Mutating a minibinder against a Bacillota anti-sigma factor antagonist

The target was an anti-sigma factor antagonist from Bacillota.

Target sequence: MLEIENNCGESASCLKLIGELDISTVEKFRASIEKVPETIAEVDLDFSGLEFVDSTGIGSLVQVMNQMKAQDKKVMVKGISKEIYEVFVRLGIPELMGQGHFECSGN

Starting binder sequence: AEGARESLNFLRFLFNRFLAAGGKDEGMRETLIILVRNMIAYATRMIRTEKDPKERREYKSLRTQFIQLLRDIQS

Predicted starting complex, target first:
Amino acid sequence: MLEIENNCGESASCLKLIGELDISTVEKFRASIEKVPETIAEVDLDFSGLEFVDSTGIGSLVQVMNQMKAQDKKVMVKGISKEIYEVFVRLGIPELMGQGHFECSGN
Amino acid sequence: AEGARESLNFLRFLFNRFLAAGGKDEGMRETLIILVRNMIAYATRMIRTEKDPKERREYKSLRTQFIQLLRDIQS
């Protein structure tokens, strides 16, 4: 189950992901990204409610972040738990995407 | 089966990065093993429960490819 809360301002949008980002939910995640208006210059992905990711979920995040960069949008992943971030680090995800795009809980 | 195909492609990409970095990061190796094993389990469940014979054949093919990837990571 994945719920997405969207708080869209004039030039920035924050999408809060609640639950699981996995093979059964990635299509809902992608659909929410498609709805972000073209006028938005900055997208924050709030992971503070995210409890689980699988390989499909991580891959979809990488895809979305690359799409945002190709559209000249700033993208940040915020509030990621230590447990999930450790998985990302072991897989080299922050190194791949740029460490400045990730902000852990308590930062 | 498209989600499983996407996962296979992404896990192969990560394994290639693991090899390019020297193939010595045991933390990354262990994490890749867990993720691939989870996908093998997922494909196994889908083979048993999928009613469309074409989709079932696709899950069988993907499961074989995930198993081979697991062997490559462990070698």

All structures and effects on binding described here came from computer prediction, not from laboratory measurement.

1. Glu6Arg + Leu14Phe changed the binder's first helix, where Glu6 formed a salt bridge with target Arg30 and Leu14 rested against target Leu91. For this variant, predicted binding strength shrank sharply. Phe14 reached the target's Ile93 as well as Leu91, but binder Phe10 lost target Val62, and Arg6 lay against Arg30. Charge repulsion and crowding by the new ring may both have contributed. The starting sequence remained the working design.

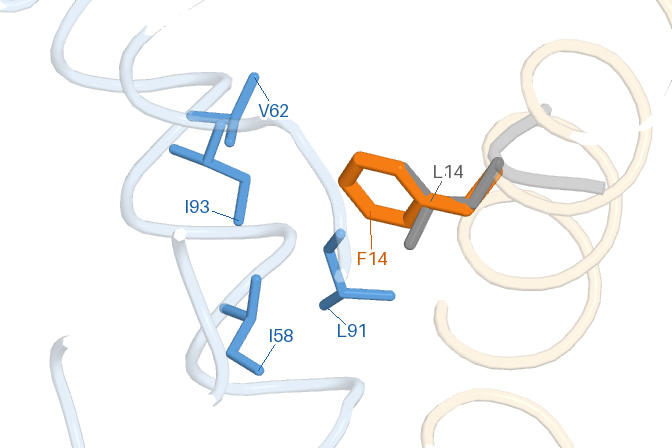
Leu14Phe near target Ile58, Val62, Leu91 and Ile93, with the old side chain gray, the new one orange and target residues blue. The close-ups each come from a single predicted structure, whose polar contacts are dashed; some don't hold up in repeat predictions, and the text doesn't count them.

2. Met28Val + Thr31Tyr + Met39Tyr altered the second helix. Met28 had touched target Arg90 and Leu91, Thr31 also met Leu91, and Met39 grazed target Ile23 and Ser55. Of the two, the working design was by far the better predicted binder. The variant had no reliable placement on the target, so it is only a guess that two bulky tyrosines fitted poorly.

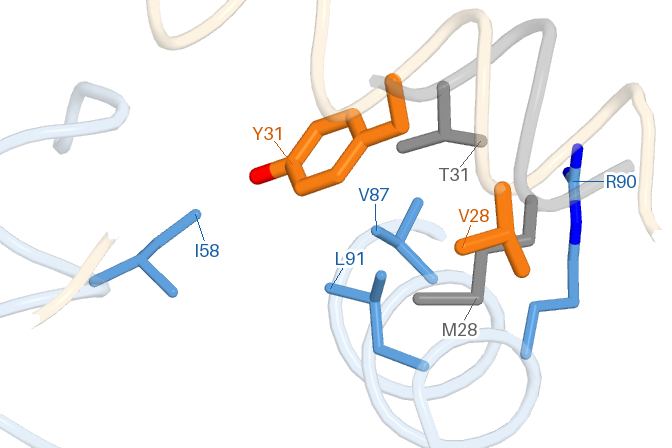
Met28Val and Thr31Tyr with target Ile58, Val87, Arg90 and Leu91.

3. Glu6Asp + Leu14Ile + Arg17Ile + Leu32Thr shortened the partner of target Arg30 and replaced two leucines touching target Leu91, plus an arginine lying on target Leu96. The prediction: a much worse binder. Its position was uncertain. Isoleucine and threonine branch close to the backbone and suit helices less well than the residues they replaced, which may have mattered.

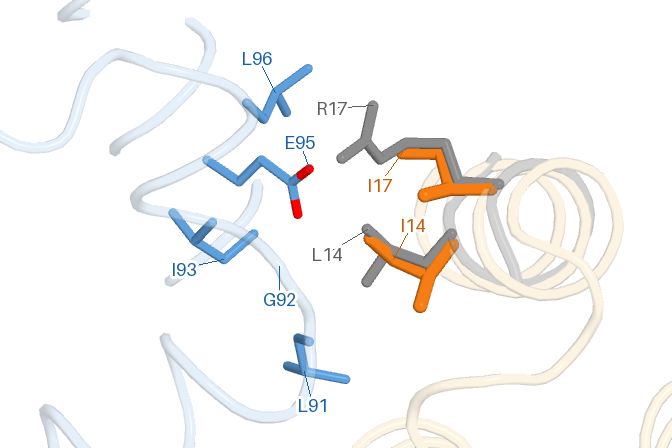
Arg17Ile and Leu14Ile laid onto the earlier design's pose, near target Leu91, Ile93 and Leu96.

4. Glu6Leu + Leu14Met + Gly27Ala + Leu35Glu replaced the salt bridge to target Arg30, a contact with target Leu91, a glancing touch on target Arg90, and a leucine spanning target Ser55 and Leu91. Together they lowered predicted affinity. Leu6 lay against the target's Arg30, Gly59 and Ser60, and Glu35 hydrogen-bonded to its Ser55, but Glu35 no longer reached Leu91 and Met14 only brushed it. Among other shifts, binder Leu11 lost Ser55 and Met28 lost Arg90. The new contacts probably could not repay the thinner hydrophobic cover on Leu91.

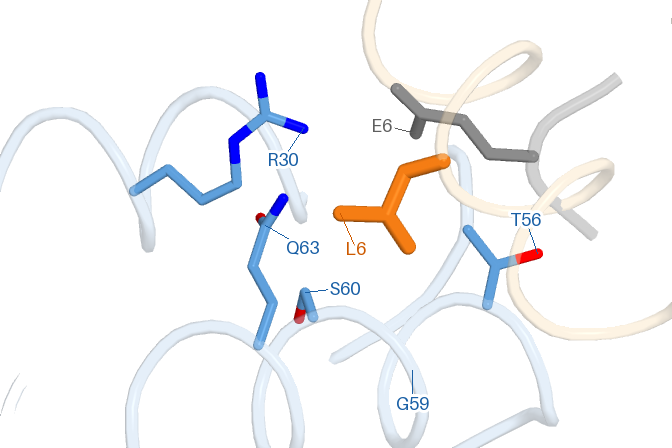
Glu6Leu with target Arg30, Thr56, Gly59, Ser60 and Gln63.

5. Phe10Ser + Leu14Val + Arg17Phe + Leu32Ile involved the ring covering target Ile58, Gly59 and Val62, two leucines on target Leu91, and the arginine on target Leu96. After these mutations, expected affinity was far lower, and no dependable complex emerged. A small polar serine could hardly have filled the ring's place, though the other changes may have shared the blame.

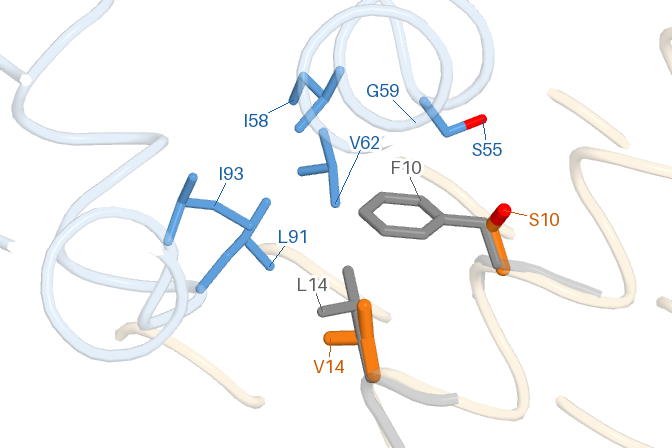
Phe10Ser and Leu14Val laid onto the earlier design's pose, near target Ile58, Gly59, Val62 and Leu91.

6. Glu6Lys + Leu11Phe + Leu14Gly + Leu35Phe reversed the charge facing target Arg30 and swapped three leucines that between them touched target Ser55 and Leu91. Modelled binding strength fell steeply, and the binder's location was unresolved. Glycine removes a side chain and loosens a helix, while two added rings might have crowded Ser55.

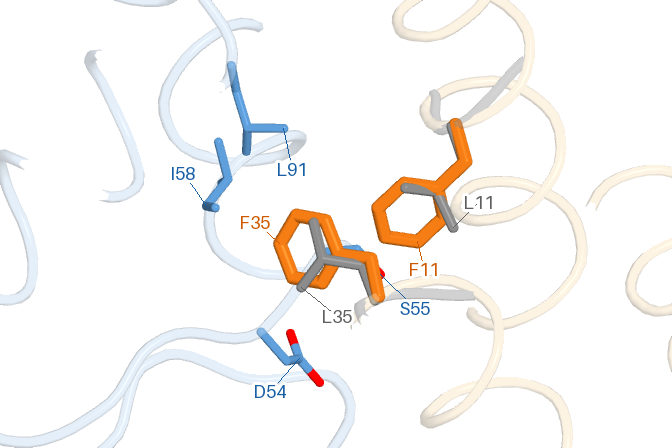
Leu35Phe and Leu11Phe laid onto the earlier design's pose, beside target Asp54, Ser55, Ile58 and Leu91.

7. Glu6Asp + Phe10Tyr + Leu11Met + Leu32Asp changed the binder's contacts with, respectively, the target's Arg30, its Ile58, Gly59 and Val62 patch, its Ser55 and its Leu91. Between this variant and the working design, the prediction strongly favored the working design. No convincing arrangement was found. A charged aspartate and a tyrosine hydroxyl could both be costly to bury against nonpolar surfaces.

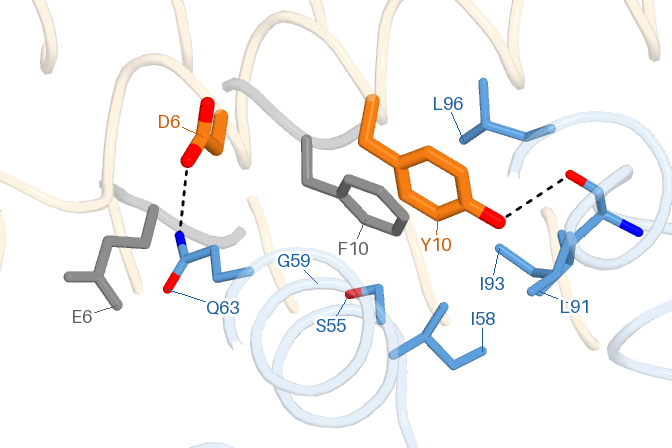
Phe10Tyr and Glu6Asp, with target residues including Ile58, Gly59, Gln63 and Leu91.

8. Gly3Asp + Ile34Arg + Met39Gln changed residues with little hold on the target. Gly3 skimmed target Ile23 and Thr56, Ile34 made no lasting contact, and Met39 grazed target Ile23 and Ser55. The computed result: a better binder, which became the working design. Asp3 touched Ile23 and formed a salt bridge with target Arg30, while Gln39 hydrogen-bonded to Ser55. These polar pairings plausibly outweighed two like-charge approaches, Asp3 to target Glu27 and Arg34 to target Arg90.

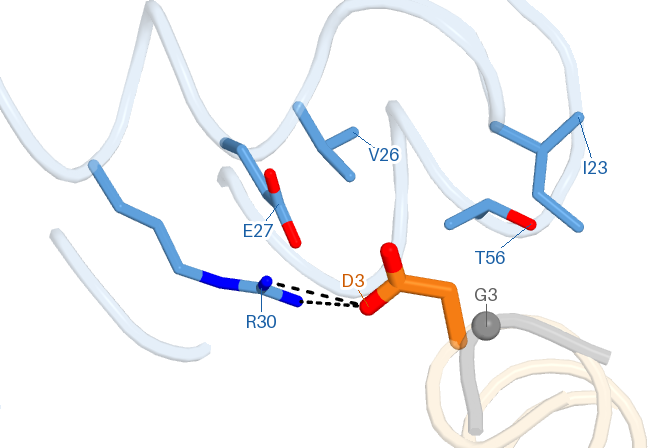
Gly3Asp with target Ile23, Val26, Glu27, Arg30 and Thr56.

9. Asp3Trp + Ala4Ile + Met28Trp + Tyr42Thr replaced the new partner of target Arg30, an alanine just reaching target Ile23, the methionine on target Arg90 and Leu91, and a tyrosine resting on Ile23. This cut predicted affinity heavily. Trp3 spread over the target's Ile23, Val26, Glu27 and Arg30, Ile4 met Ile23, and Trp28 kept the methionine's partners. However, Thr42 hardly reached Ile23, both salt bridges to Arg30 vanished, and binder Gln39 lost its bond to target Ser55. Added bulk apparently did not make up for those losses.

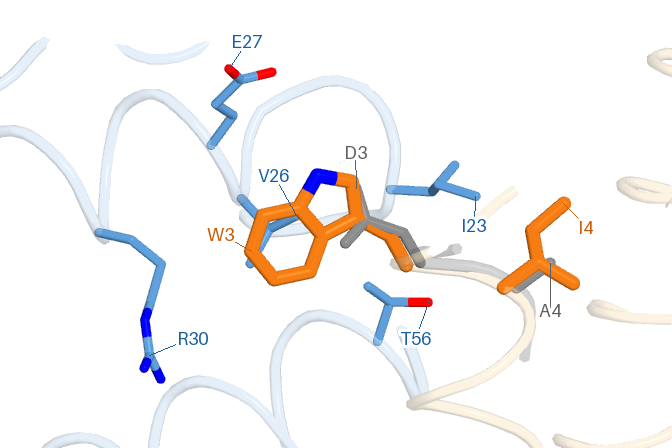
Asp3Trp and Ala4Ile with target Ile23, Val26, Glu27, Arg30 and Thr56.

10. Leu14Tyr + Arg17Ile substituted the residues lying on target Leu91 and Leu96. Afterward, computed affinity was much lower, with no trustworthy binding geometry. Tyrosine may have been too large for its site, or isoleucine too short to stand in for arginine's long hydrocarbon stem.

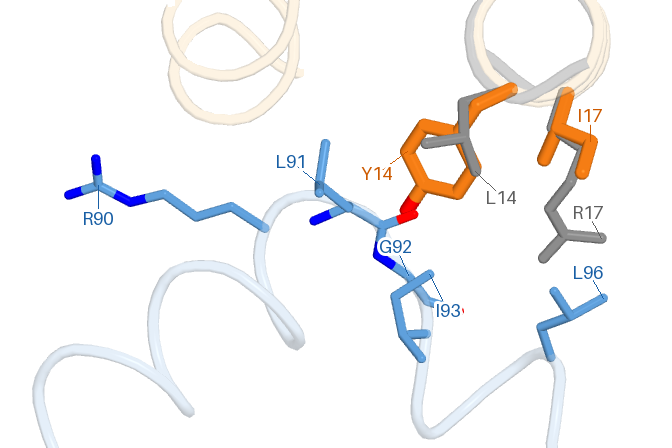
Leu14Tyr and Arg17Ile laid onto the earlier design's pose, near target Arg90, Leu91, Ile93 and Leu96.

11. Ala4Met + Ser7His enlarged two small residues. Ala4 had brushed target Ile23, while Ser7 hydrogen-bonded to target Ser55 and sat against Thr56. Predicted binding weakened greatly, and the binder could not be placed with certainty. Serine's close approach suggests there was little room for a histidine ring, although that mutation was not tried alone.

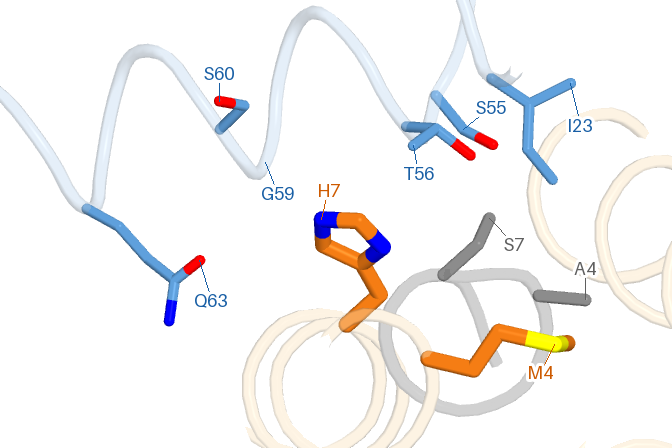
Ser7His and Ala4Met with target residues including Ile23, Ser55 and Thr56.

12. Arg17Ile + Thr31Gln + Arg34Val + Tyr42Met altered contacts with target Leu96, Leu91 and Ile23, and removed a positive charge near target Arg90. Of the pair, the working design was expected to bind far better. The variant's docking was unclear, but any relief from repulsion seems to have counted for less than the other changes. Every design containing Arg17Ile had fared badly, always alongside other mutations.

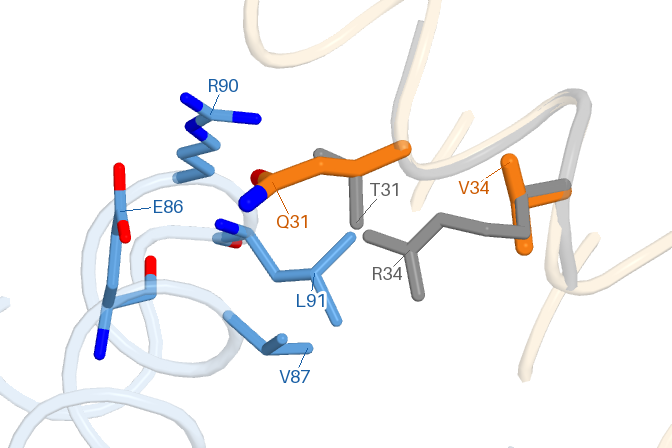
Thr31Gln and Arg34Val laid onto the earlier design's pose, near target Glu86, Val87, Arg90 and Leu91.

13. Phe13Glu + Leu14Glu + Gly27Ile + Met28Arg replaced a ring on target Leu96, a leucine on target Leu91, a glycine skirting target Arg90, and the methionine touching both Arg90 and Leu91. The modelled outcome: a far weaker binder, without a well-defined position. Three new charges along a largely hydrophobic surface were a likely cause, and Arg28 might also have repelled Arg90.

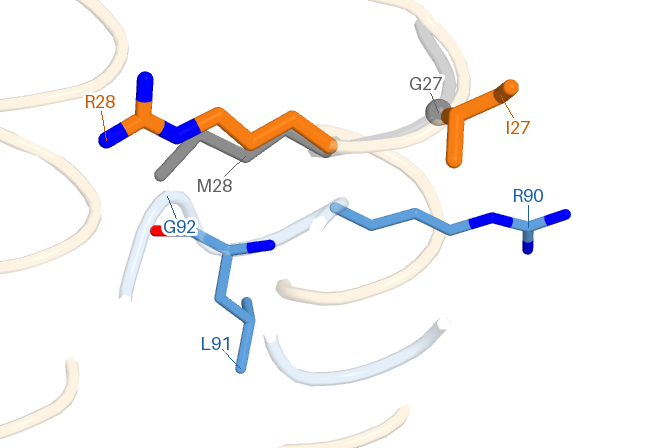
Met28Arg and Gly27Ile laid onto the earlier design's pose, beside target Arg90, Leu91 and Gly92.

14. Phe13Gln + Leu14Ile + Gln39Glu changed the residues on target Leu96 and Leu91 and the amide bonded to target Ser55. This combination lowered expected affinity substantially and left the complex in doubt. Gln13 would offer less nonpolar surface than phenylalanine, and Glu39, unable to donate a hydrogen bond, would bring negative charge near target Asp54.

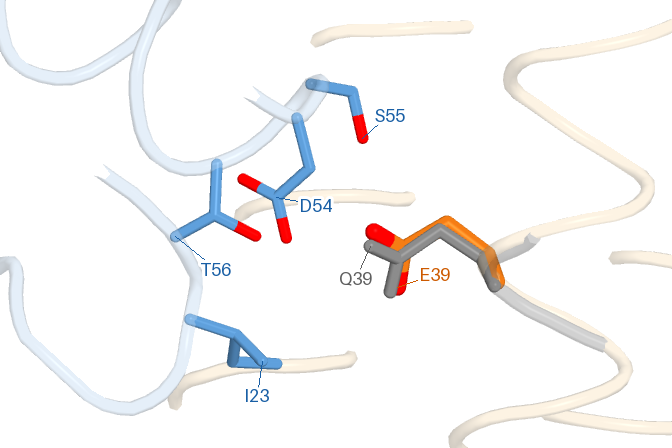
Gln39Glu laid onto the earlier design's pose, with target Ile23, Asp54, Ser55 and Thr56.

15. Glu2Arg + Ala4Leu + Asn16Gln + Asn38Gln changed three residues with no consistent target contact and the alanine that grazed target Ile23. After these mutations, predicted affinity was higher, and this became the working design. Leu4 settled against Ile23, Gln38 lightly touched target Phe52 and Asp54, and Arg2 and Gln16 stayed clear. Binder Arg34 no longer approached target Arg90, while binder Glu6 lost its salt bridge to target Arg30. Fuller cover of Ile23 may have helped, as may glutamine's greater preference for helices compared with asparagine.

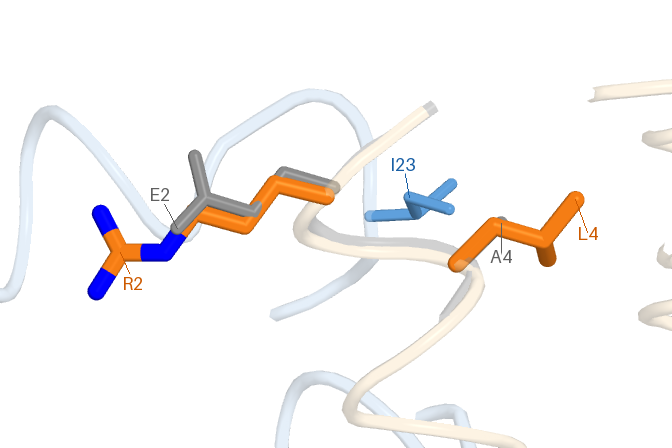
Ala4Leu and Glu2Arg with target Ile23.

16. Ala1Ser + Phe66Tyr added hydroxyl groups at the binder's N-terminus and in its third helix, where neither old residue had steady contact with the target. Predicted binding strength grew, and both mutations were kept. The new residues also stayed off the target, so contacts did not explain the gain.

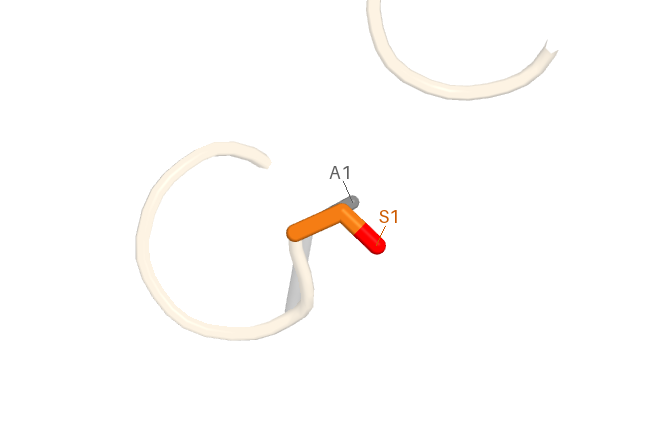
Ala1Ser, with no target residue close enough to be drawn.

Design 16 was the best overall, carrying the mutations from designs 8, 15 and 16. It had a confidently modelled interface and was predicted to bind far better than the starting binder.

Final binder sequence: SRDLRESLNFLRFLFQRFLAAGGKDEGMRETLIRLVRQQIAYATRMIRTEKDPKERREYKSLRTQYIQLLRDIQS

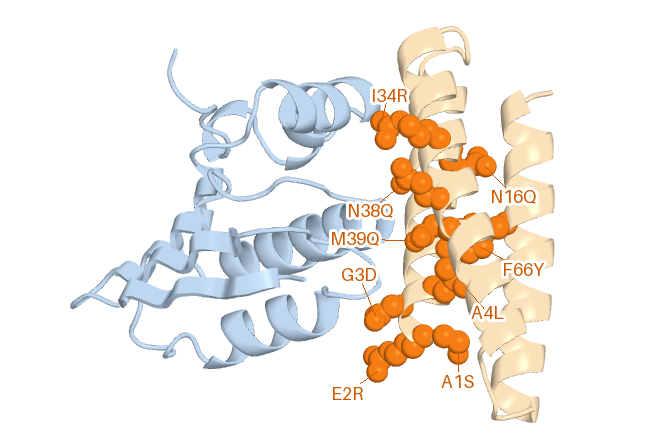
The whole final complex, with the target pale blue, the binder pale orange and side chains that differ from the start as orange spheres.

For this target, the predictions favored preserving a mostly hydrophobic core. Binder Leu14, Met28, Thr31, Leu32 and Leu35 surrounded target Leu91, Phe10 covered target Ile58, Gly59 and Val62, and Phe13 and the long Arg17 lay on target Leu96. Around target Ser55 and Thr56, they favored neutral hydrogen-bonding partners, a small Ser7 and an amide at Gln39, with Leu11 alongside. At the edge, they favored Leu4 and Tyr42 against target Ile23, and an acidic Asp3 paired with target Arg30. The salt bridge from binder Glu6 appeared dispensable once Asp3 was present.

The predictions disfavored designs that put charges into the hydrophobic core, shrank its side chains, or added rings around target Ser55 and Leu91. Every design that replaced binder Leu14 lost ground. Since mutations always came in groups, these preferences are inferences, but each predicted gain came from leaving the core intact and changing residues that had touched the target lightly or not at all.